# Shaping a minibinder against a phage head-tail connector protein

The starting design is a 76-residue minibinder that rests two helices against a largely helical patch of its target, the phage gp6-like head-tail connector protein from Acinetobacter.

Target sequence: MSVLTISEAKSHQKIDDDDDSEILSKLESAELMAARFMGRYFYANEADKNAGLEEVANILNEAKTKANQFEENARNANDQEEREFYMNQAKQILYESRTEASMRINGVVINPVIRAGVLLTFGFLYETREATAELPVSAENTLFPFRINLGV

Starting design: SQIKSQIKTYRKIIKTYGADDDDGEGDEDEDEDLDALAAHIDKLKEDAAEEEVDEEEDAELKALVKAFAELRKRRQ

Co-folded model of the target and the binder:
């Protein structure tokens, strides 16, 4: 499910006849790429943002439970390689859960500038048809003012 | 009410961060998250003042603010 509508994406790229499921897939990818660039999920409205915040405690607690299971497996491991594997799995789950929590804690209600950045990203994905982890420079410049972790 | 729901949500988040057994390991990424949470709580305090919330909600808000201050103090 996307925050922007398929109609918005189609209007932006002047798409008349194409598969809606493929357009939706690229739109969802563009949204995730934009969110990851900013370090923030974005939402249609305040209610959706608040719903995201309500998930944070469960995300972190579930990750702690899984990490504890991996740590128990590590304590029962037969050799050092197996022990390190389970400890690394525990660390990975905790790191991933912290990222998901952080992006919700720093969430933002969408505005016209973020919308423009997502549409630029979508247009790039639609026209190039290449899988890439990088946003086009135009989208990065548009989204940059909303990016967290700019440091100093 | 929305204020009461937000108080409950923020208390749950604070509890989760406070339950870590992670002694001696500083986590600078969590400091940024706590700064963002502080901003949410400040906004909630402003909203509560404008709505003139009742005594129960005001008491719950004060408890939230105290719990957050205690969390920040432990991490200094």
């Amino acid at each position: 499910m996307s925050v922007l509508t398929i109609s918005e994406a189609k209007s932006h790229q002047k798409i008349d006849d194409d598969d809606d499921s493929e357009i939706l897939s690229k739109l969802e990818s563009a949204e995730l790429m934009a969110a990851r660039f900013m370090g923030r999920y974005f939402y249609a409205n305040e209610a959706d943002k608040n719903a995201g915040l309500e998930e944070v405690a469960n995300i972190l607690n579930e990750a702690k439970t899984k990490a504890n299971q991996f740590e128990e497996n590590a304590r029962n491991a037969n050799d050092q390689e197996e022990r390190e594997f389970y400890m690394n799995q525990a660390k990975q789950i905790l790191y991933e859960s912290r990222t998901e929590a952080s992006m919700r804690i720093n969430g933002v209600v969408i505005n016209p500038v973020i919308r423009a950045g997502v549409l630029l990203t979508f247009g790039f994905l639609y026209e190039t048809r290449e899988a890439t982890a990088e946003l086009p420079v135009s989208a990065e410049n548009t989204l940059f003012p909303f990016r967290i972790n700019l440091g100093v | 009410s929305q204020i009461k729901s937000q108080i409950k949500t923020y208390r749950k988040i604070i509890k989760t961060y406070g339950a870590d057994d992670d002694d001696g390991e500083g986590d600078e990424d969590e400091d940024e998250d706590l700064d963002a949470l502080a901003a949410h709580i400040d906004k909630l305090k402003e909203d509560a003042a404008e709505e003139e919330v009742d005594e129960e909600e005001d008491a719950e808000l004060k408890a939230l603010v105290k719990a957050f201050a205690e969390l920040r103090k432990r991490r200094q």

On binder helix 1, Gln6 hydrogen-bonds to target Asn50, while Thr9, Ile13, Thr16 and Tyr17 lie along target Leu53, Glu54, Val56, Leu60 and Ile105. Asp20, in the binder's loop, forms a salt bridge with target Lys64. From helix 2, Glu30 pairs with target Arg98, Asp33 hydrogen-bonds to target Ser102 and Asn106, and His40 bonds to the backbone of target Ile105.

All structures and binding outcomes here are computed, not measured. Each variant is made from, and compared with, the best design so far, called the template. Mutations are always in the binder.

## The two binder helices

His40, in helix 2, hydrogen-bonds to the backbone of target Ile105. Would the His40→Asn variant bind better or worse than the template?

Prediction: Neither; about the same. Asn40 keeps the hydrogen bond, and binder Tyr10 gains contact with target Leu53. An amide apparently serves as well as the histidine ring. The starting design remains the template.

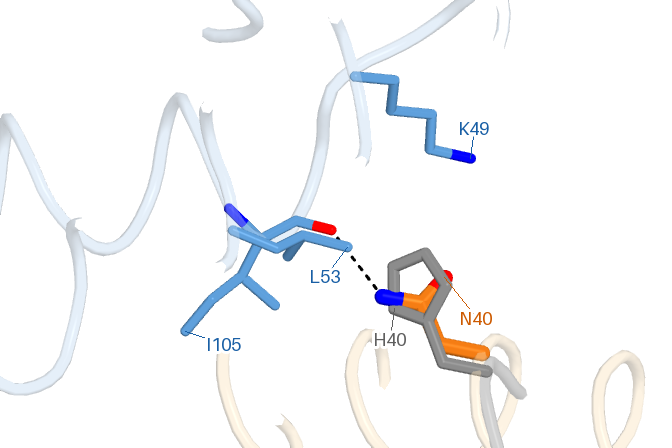
His40→Asn near target Lys49, Leu53 and Ile105, with the old side chain gray, the new one orange and target residues blue. Only one of the repeated predictions is pictured each time, with dashes for its possible hydrogen bonds; the text goes by what most predictions agree on, which may be fewer bonds.

Thr16, in helix 1, rests on target Leu60 and makes a backbone hydrogen bond to target Lys64. True or false: Thr16→Val strengthens binding?

Prediction: True, binding improves. Val16 lies against both Ala57 and Leu60 of the target, although binder Glu30 loses its salt bridge to target Arg98. Exchanging a hydroxyl for a methyl probably helps cover this nonpolar patch. The variant becomes the template.

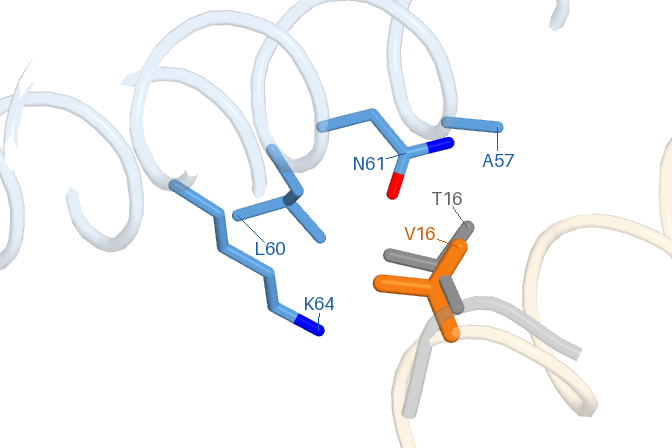
Thr16→Val beside target Ala57, Leu60, Asn61 and Lys64.

Tyr17, in helix 1, contacts target Leu60 and Ile105. Asp33, in helix 2, hydrogen-bonds to target Ser102 and Asn106 and leans on Ile105. How do Tyr17→His and Asp33→Gly rate together?

Prediction: Very harmful, most likely. The binder cannot be placed reliably, so its contacts are unknown. Shrinking an aromatic ring and removing a hydrogen-bonding side chain may loosen both helices, but the effects cannot be separated.

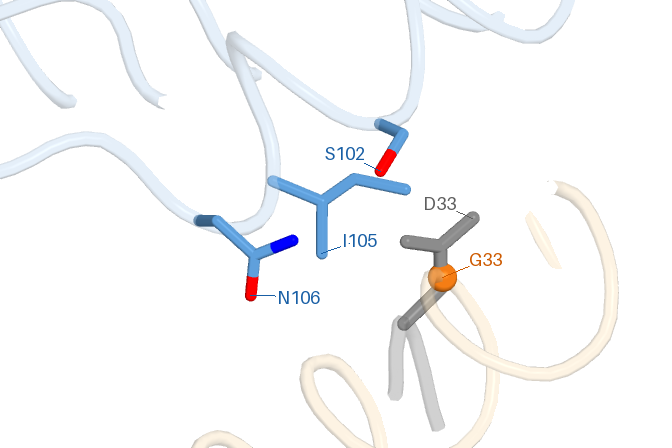
Asp33→Gly with target Ser102, Ile105 and Asn106.

Ser5, in helix 1, grazes target Glu54, and Glu32, in helix 2, sits against target Asn149. Is binding lower or higher after Ser5→Arg and Glu32→Ser?

Prediction: Higher. Arg5 lies along target Glu54 and forms a salt bridge with it, while Ser32 only brushes target Asn106 and Ile148. The new charge pair is a plausible cause, though neither mutation is tested alone. Both join Val16 in the template.

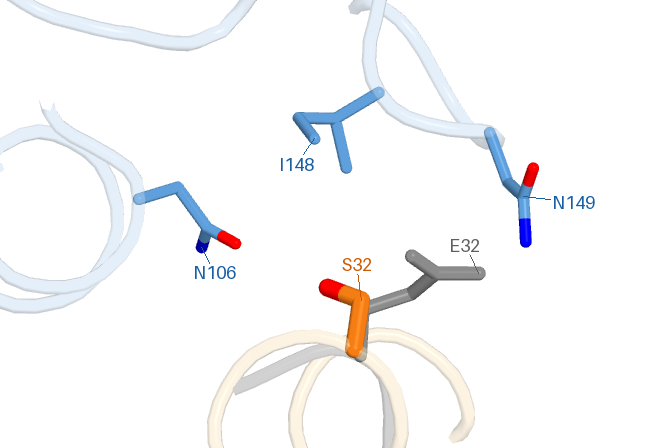
Glu32→Ser near target Asn106, Ile148 and Asn149.

Thr9, in helix 1, nestles against target Leu53 and Glu54, while Ser32 lightly touches target Asn106 and Ile148. Are Thr9→Ile and Ser32→Asp tolerated without loss of affinity?

Prediction: No, much affinity is lost. Ile9 meets the same two residues, and Asp32 still grazes target Asn106, so the contacts do not explain the drop. Either the missing hydroxyl or the added charge could be responsible. Neither mutation is kept.

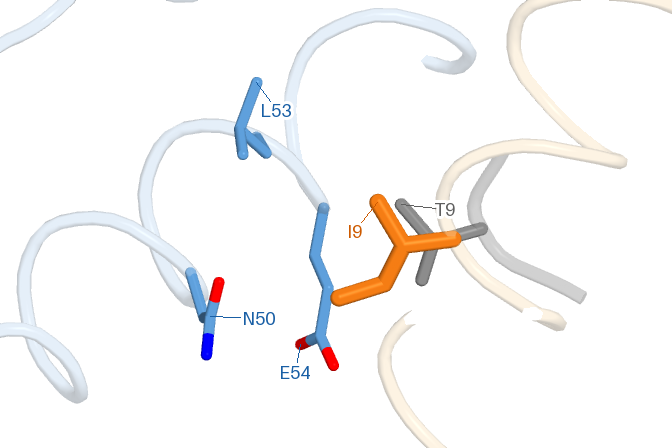
Thr9→Ile beside target Asn50, Leu53 and Glu54.

## The loop and its flanking helices

Glu25, in the loop, has no lasting contact with the target. Would the Glu25→Leu variant bind better or worse than the template?

Prediction: Neither; about the same. Leu25 reaches target Arg98, but a contact from a presumably mobile loop seems to add little. The template keeps Glu25.

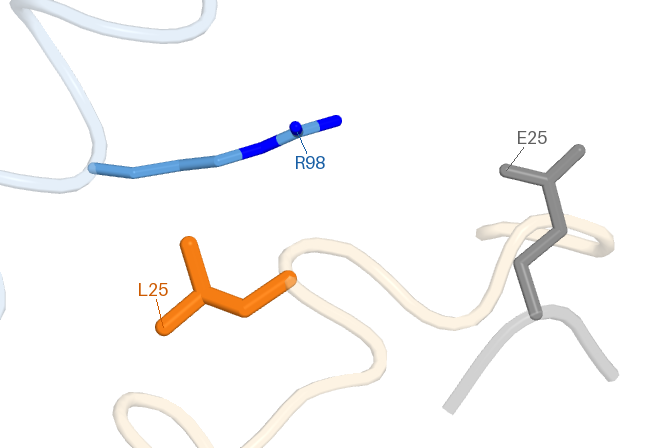
Glu25→Leu near target Arg98, with the old binder superimposed on the new pose.

Lys43, in helix 2, just reaches target Glu46. True or false: Lys43→Glu strengthens binding?

Prediction: False; binding is essentially unchanged. Glu43 brings a like charge near target Glu46, and binder Asp20 loses its salt bridge to target Lys64. Water may screen these charges enough to blunt both changes. Lys43 stays.

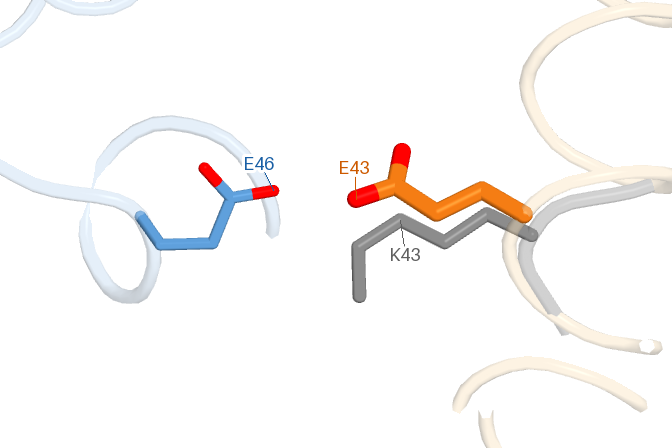
Lys43→Glu next to target Glu46.

Neither Glu25 in the loop nor Asp29 in helix 2 touches the target consistently. How does Glu25→Leu with Asp29→Glu rate?

Prediction: Neutral, most likely. Leu25 only skims target Arg98, and the longer acid at position 29 still finds no partner, which may be why little changes. The template stands.

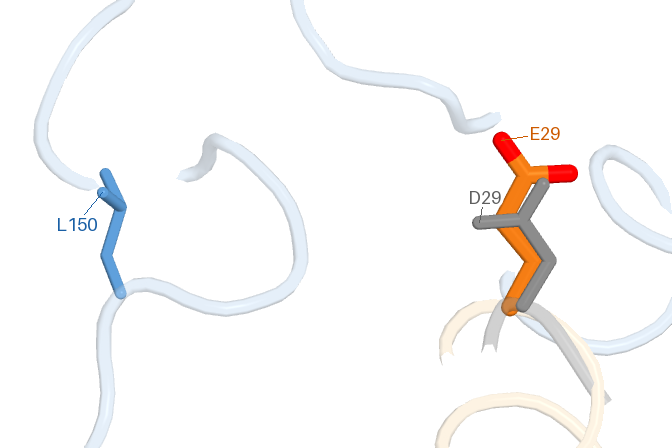
Asp29→Glu shown with target Leu150.

Thr9 sits on helix 1 against target Leu53 and Glu54. Is binding lower or higher after Thr9→Lys?

Prediction: Much lower. Lys9 touches both residues but forms no salt bridge with Glu54. Elsewhere, binder Leu37 meets target Ile105, and binder Asp20 loses its pairing with target Lys64. These distant changes suggest that the long side chain fits poorly and shifts the binder.

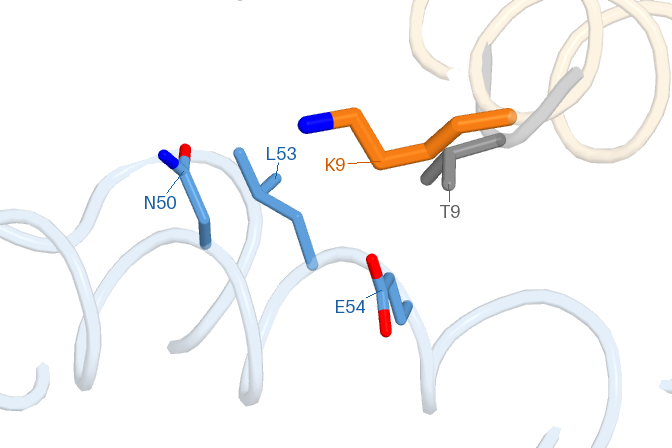
Thr9→Lys among target Asn50, Leu53 and Glu54.

In helix 2, Asp29 has no regular partner, while Ala36 rests on target Ile105 and Asn106. Are Asp29→Glu and Ala36→Gly tolerated without loss of affinity?

Prediction: Yes, with affinity about unchanged. Glu29 brushes target Arg98 and Asn149, and Gly36 keeps only faint contact with Ile105 and Asn106. The alanine methyl appears dispensable, at least in this pairing. Neither mutation is carried forward.

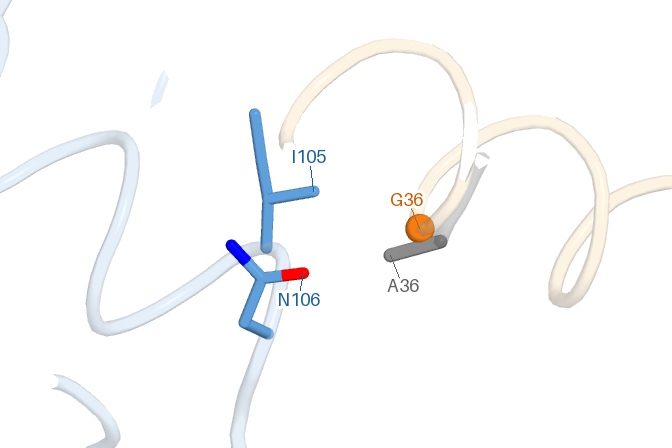
Ala36→Gly beside target Ile105 and Asn106.

Gly26 lies in the loop without a stable target contact. Would the Gly26→Ala variant bind better or worse than the template?

Prediction: About the same. Ala26 also finds no partner, and the loop seems not to need glycine's extra flexibility here. The template is unchanged.

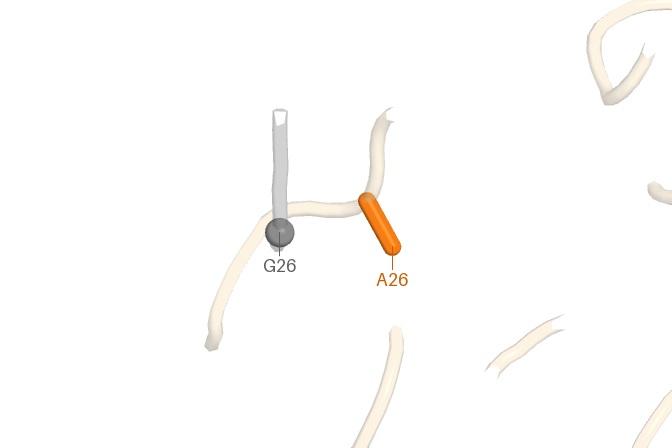
Gly26→Ala, with no target residue close enough to be drawn.

Glu25 has no steady partner, while His40 touches target Leu53 and bonds to the backbone of target Ile105. True or false: combining Glu25→Leu and His40→Asn strengthens binding?

Prediction: False; binding is essentially unchanged. Asn40 preserves the hydrogen bond, binder Tyr10 again meets target Leu53, and Leu25 makes no lasting contact. Two individually neutral mutations remain neutral together, and neither is adopted.

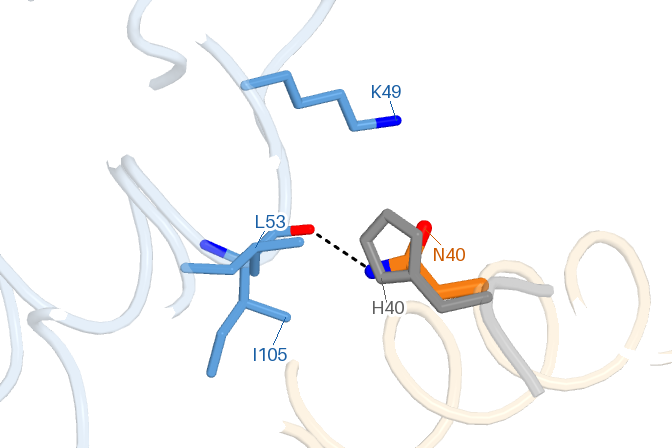
His40→Asn with target Lys49, Leu53 and Ile105.

## Along helix 1 and across to helix 2

Lys8 is in helix 1 but does not engage the target. How does Lys8→Glu rate as a change to binding?

Prediction: Neutral, most likely. Glu8 makes no steady contact either. The position probably faces solvent, where reversing a charge matters little. Lys8 remains.

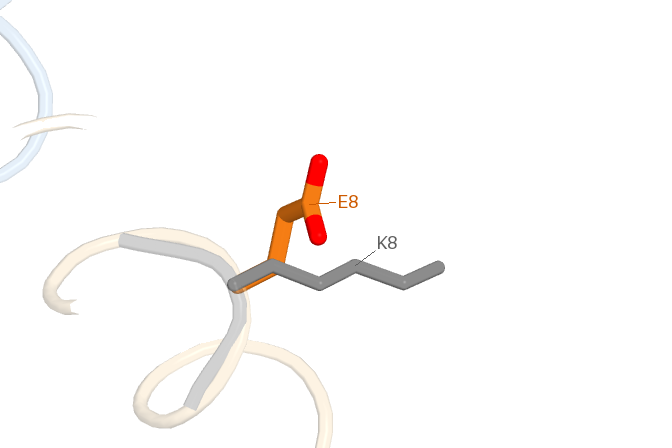
Lys8→Glu, with no target residue near enough to show.

Val16 covers target Ala57 and Leu60, and in the current template its backbone bonds to target Lys64. Lys43 grazes target Glu46. Is binding lower or higher after Val16→Glu and Lys43→Arg?

Prediction: Neither; essentially the same. Glu16 keeps valine's contacts and adds a hydrogen bond to target Asn61 and a salt bridge to Lys64. Arg43 pairs with target Glu46 but approaches the positive target Lys49. Glutamate's methylene groups may stand in for valine, while the cost of shedding water could offset the new polar bonds. The template stands.

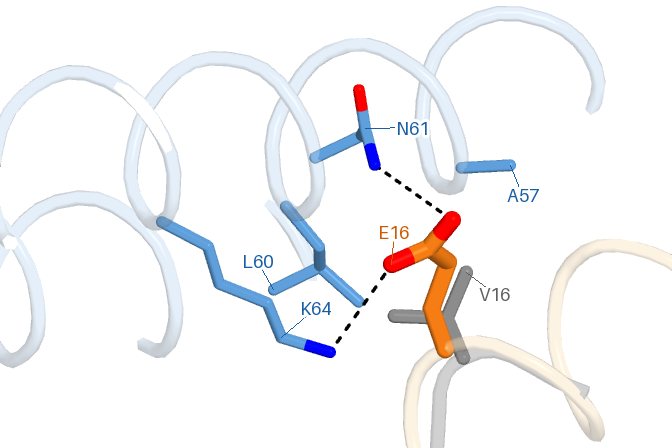
Val16→Glu beside target Ala57, Leu60, Asn61 and Lys64.

Ile14, in helix 1, makes no sustained contact with the target. Is Ile14→Val tolerated without loss of affinity?

Prediction: Yes, with affinity unchanged. Val14 likewise stays out of the interface, and the binder apparently accommodates the loss of one carbon. The template retains Ile14.

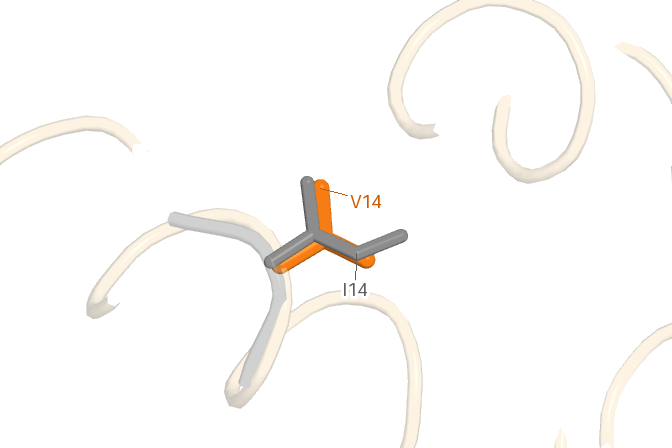
Ile14→Val, with no target residue within drawing range.

Ile13, in helix 1, presses on target Val56. Asp33 hydrogen-bonds to target Ser102 and Asn106 and touches Ile105. Would a variant with Ile13→Val and Asp33→Asn bind better or worse than the template?

Prediction: Far worse. Val13 still reaches Val56, and Asn33 keeps its contacts with Ser102 and Ile105, but the bond to target Asn106 is gone. That loss, thinner packing at position 13, or both could make these conservative mutations costly.

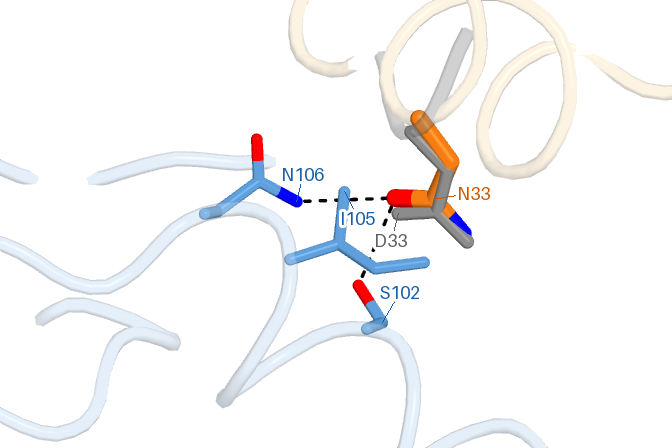
Asp33→Asn facing target Ser102, Ile105 and Asn106.

Ile13 contacts target Val56, whereas Asp29 has no consistent partner. Before either changes again, consider Thr9, which lies against target Leu53 and Glu54. True or false: Thr9→Asp alone strengthens binding?

Prediction: False; binding gets much weaker. Asp9 loses Leu53 and puts its negative charge beside Glu54. Binder Lys12 and Leu37 gain contacts with target Ala57 and Ile105, respectively, but binder Val16 and Asp20 lose their bonds to target Lys64. Repulsion probably contributes, though lysine's poor showing suggests that threonine's fit matters as well.

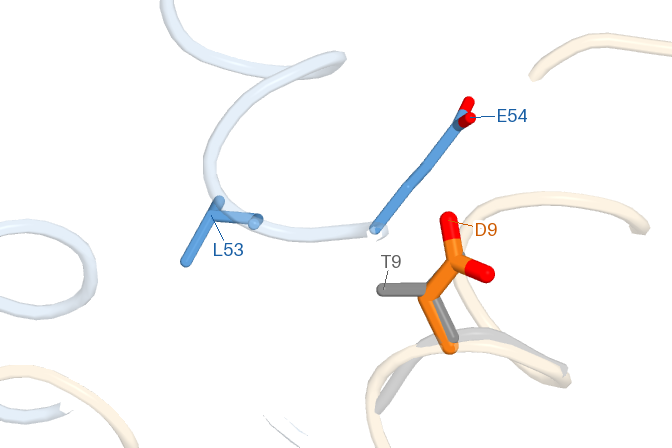
Thr9→Asp next to target Leu53 and Glu54.

With Ile13 resting on target Val56 and Asp29 unengaged, how do Ile13→Ala and Asp29→Asn rate together?

Prediction: Very harmful, most likely. Ala13 no longer holds contact with the target, while Asn29 only skims target Ser102 and Asn149. Lost hydrophobic packing is the likelier cause, since position 29 tolerates glutamate, but neither mutation is isolated.

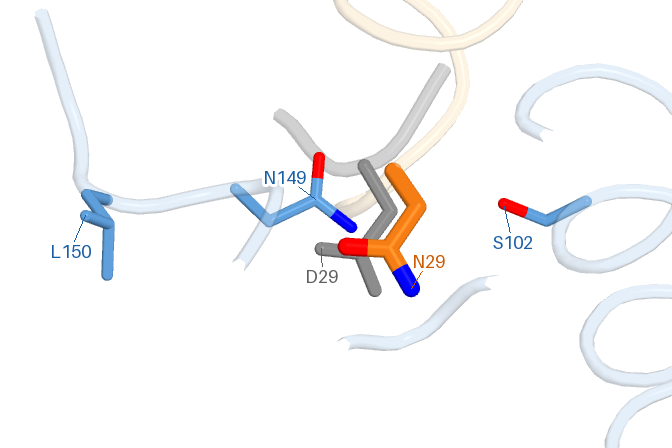
Asp29→Asn near target Ser102, Asn149 and Leu150.

Lys12, in helix 1, brushes target Ala57, and Asp33 bridges target Ser102 and Asn106 beside Ile105. Is binding lower or higher after Lys12→Trp and Asp33→Ser?

Prediction: Lower. Trp12 spreads over target Ala57 and Asn58. Ser33 bonds to Ser102 and touches Ile105 but, like asparagine, makes no bond to Asn106. That loss may outweigh the added packing, although the tryptophan could carry its own cost. Neither mutation is kept.

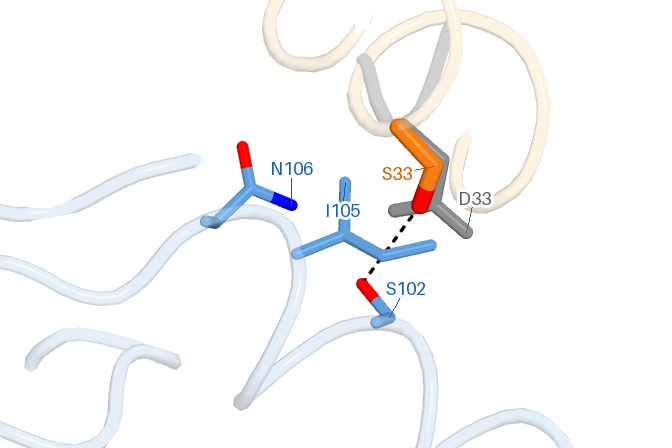
Asp33→Ser with target Ser102, Ile105 and Asn106.

## The whole interface

The best design carries Ser5→Arg, Thr16→Val and Glu32→Ser. It is predicted to bind far better than the starting design, and its interface is modelled with confidence.

Final design: SQIKRQIKTYRKIIKVYGADDDDGEGDEDEDSDLDALAAHIDKLKEDAAEEEVDEEEDAELKALVKAFAELRKRRQ

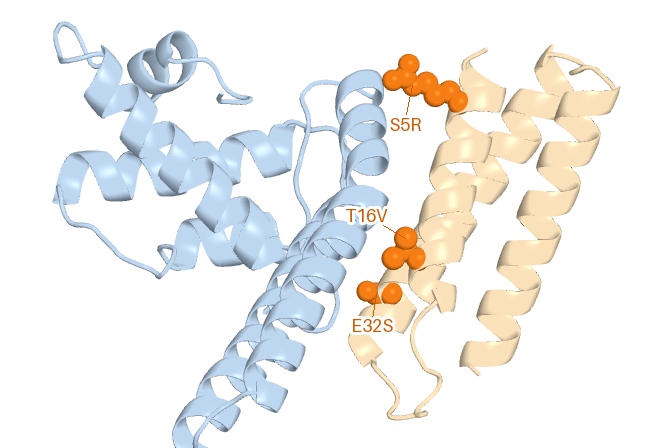
The final complex, with the target pale blue, the binder pale orange and the side chains that differ from the start as orange spheres.

What does this target want from a binder? Along binder helix 1, the predictions favor close coverage of target Leu53, Val56, Ala57 and Leu60. That means a small, uncharged threonine at position 9, a full-sized isoleucine at 13, and a side chain at 16 that reaches both Ala57 and Leu60, as valine does. Tyr17 spanning target Leu60 and Ile105 also appears useful, as does Arg5 pairing with target Glu54, accompanied by Ser32.

On helix 2, they favor Asp33 bonding to both Ser102 and Asn106 of the target, and accept either histidine or asparagine at position 40 to bond with the backbone of target Ile105. The evidence for binder positions 5, 13, 17, 32 and 33 comes only from paired mutations, so their individual roles are less certain.

The predictions argue against charged or bulkier residues at binder position 9, shorter ones at 13, and replacements for Asp33 that give up the bond to target Asn106. The mutations tried at binder positions 8, 14, 25, 26, 36 and 43 leave predicted binding about the same, even when they add a contact, so preserving the fit of the central residues appears to matter most.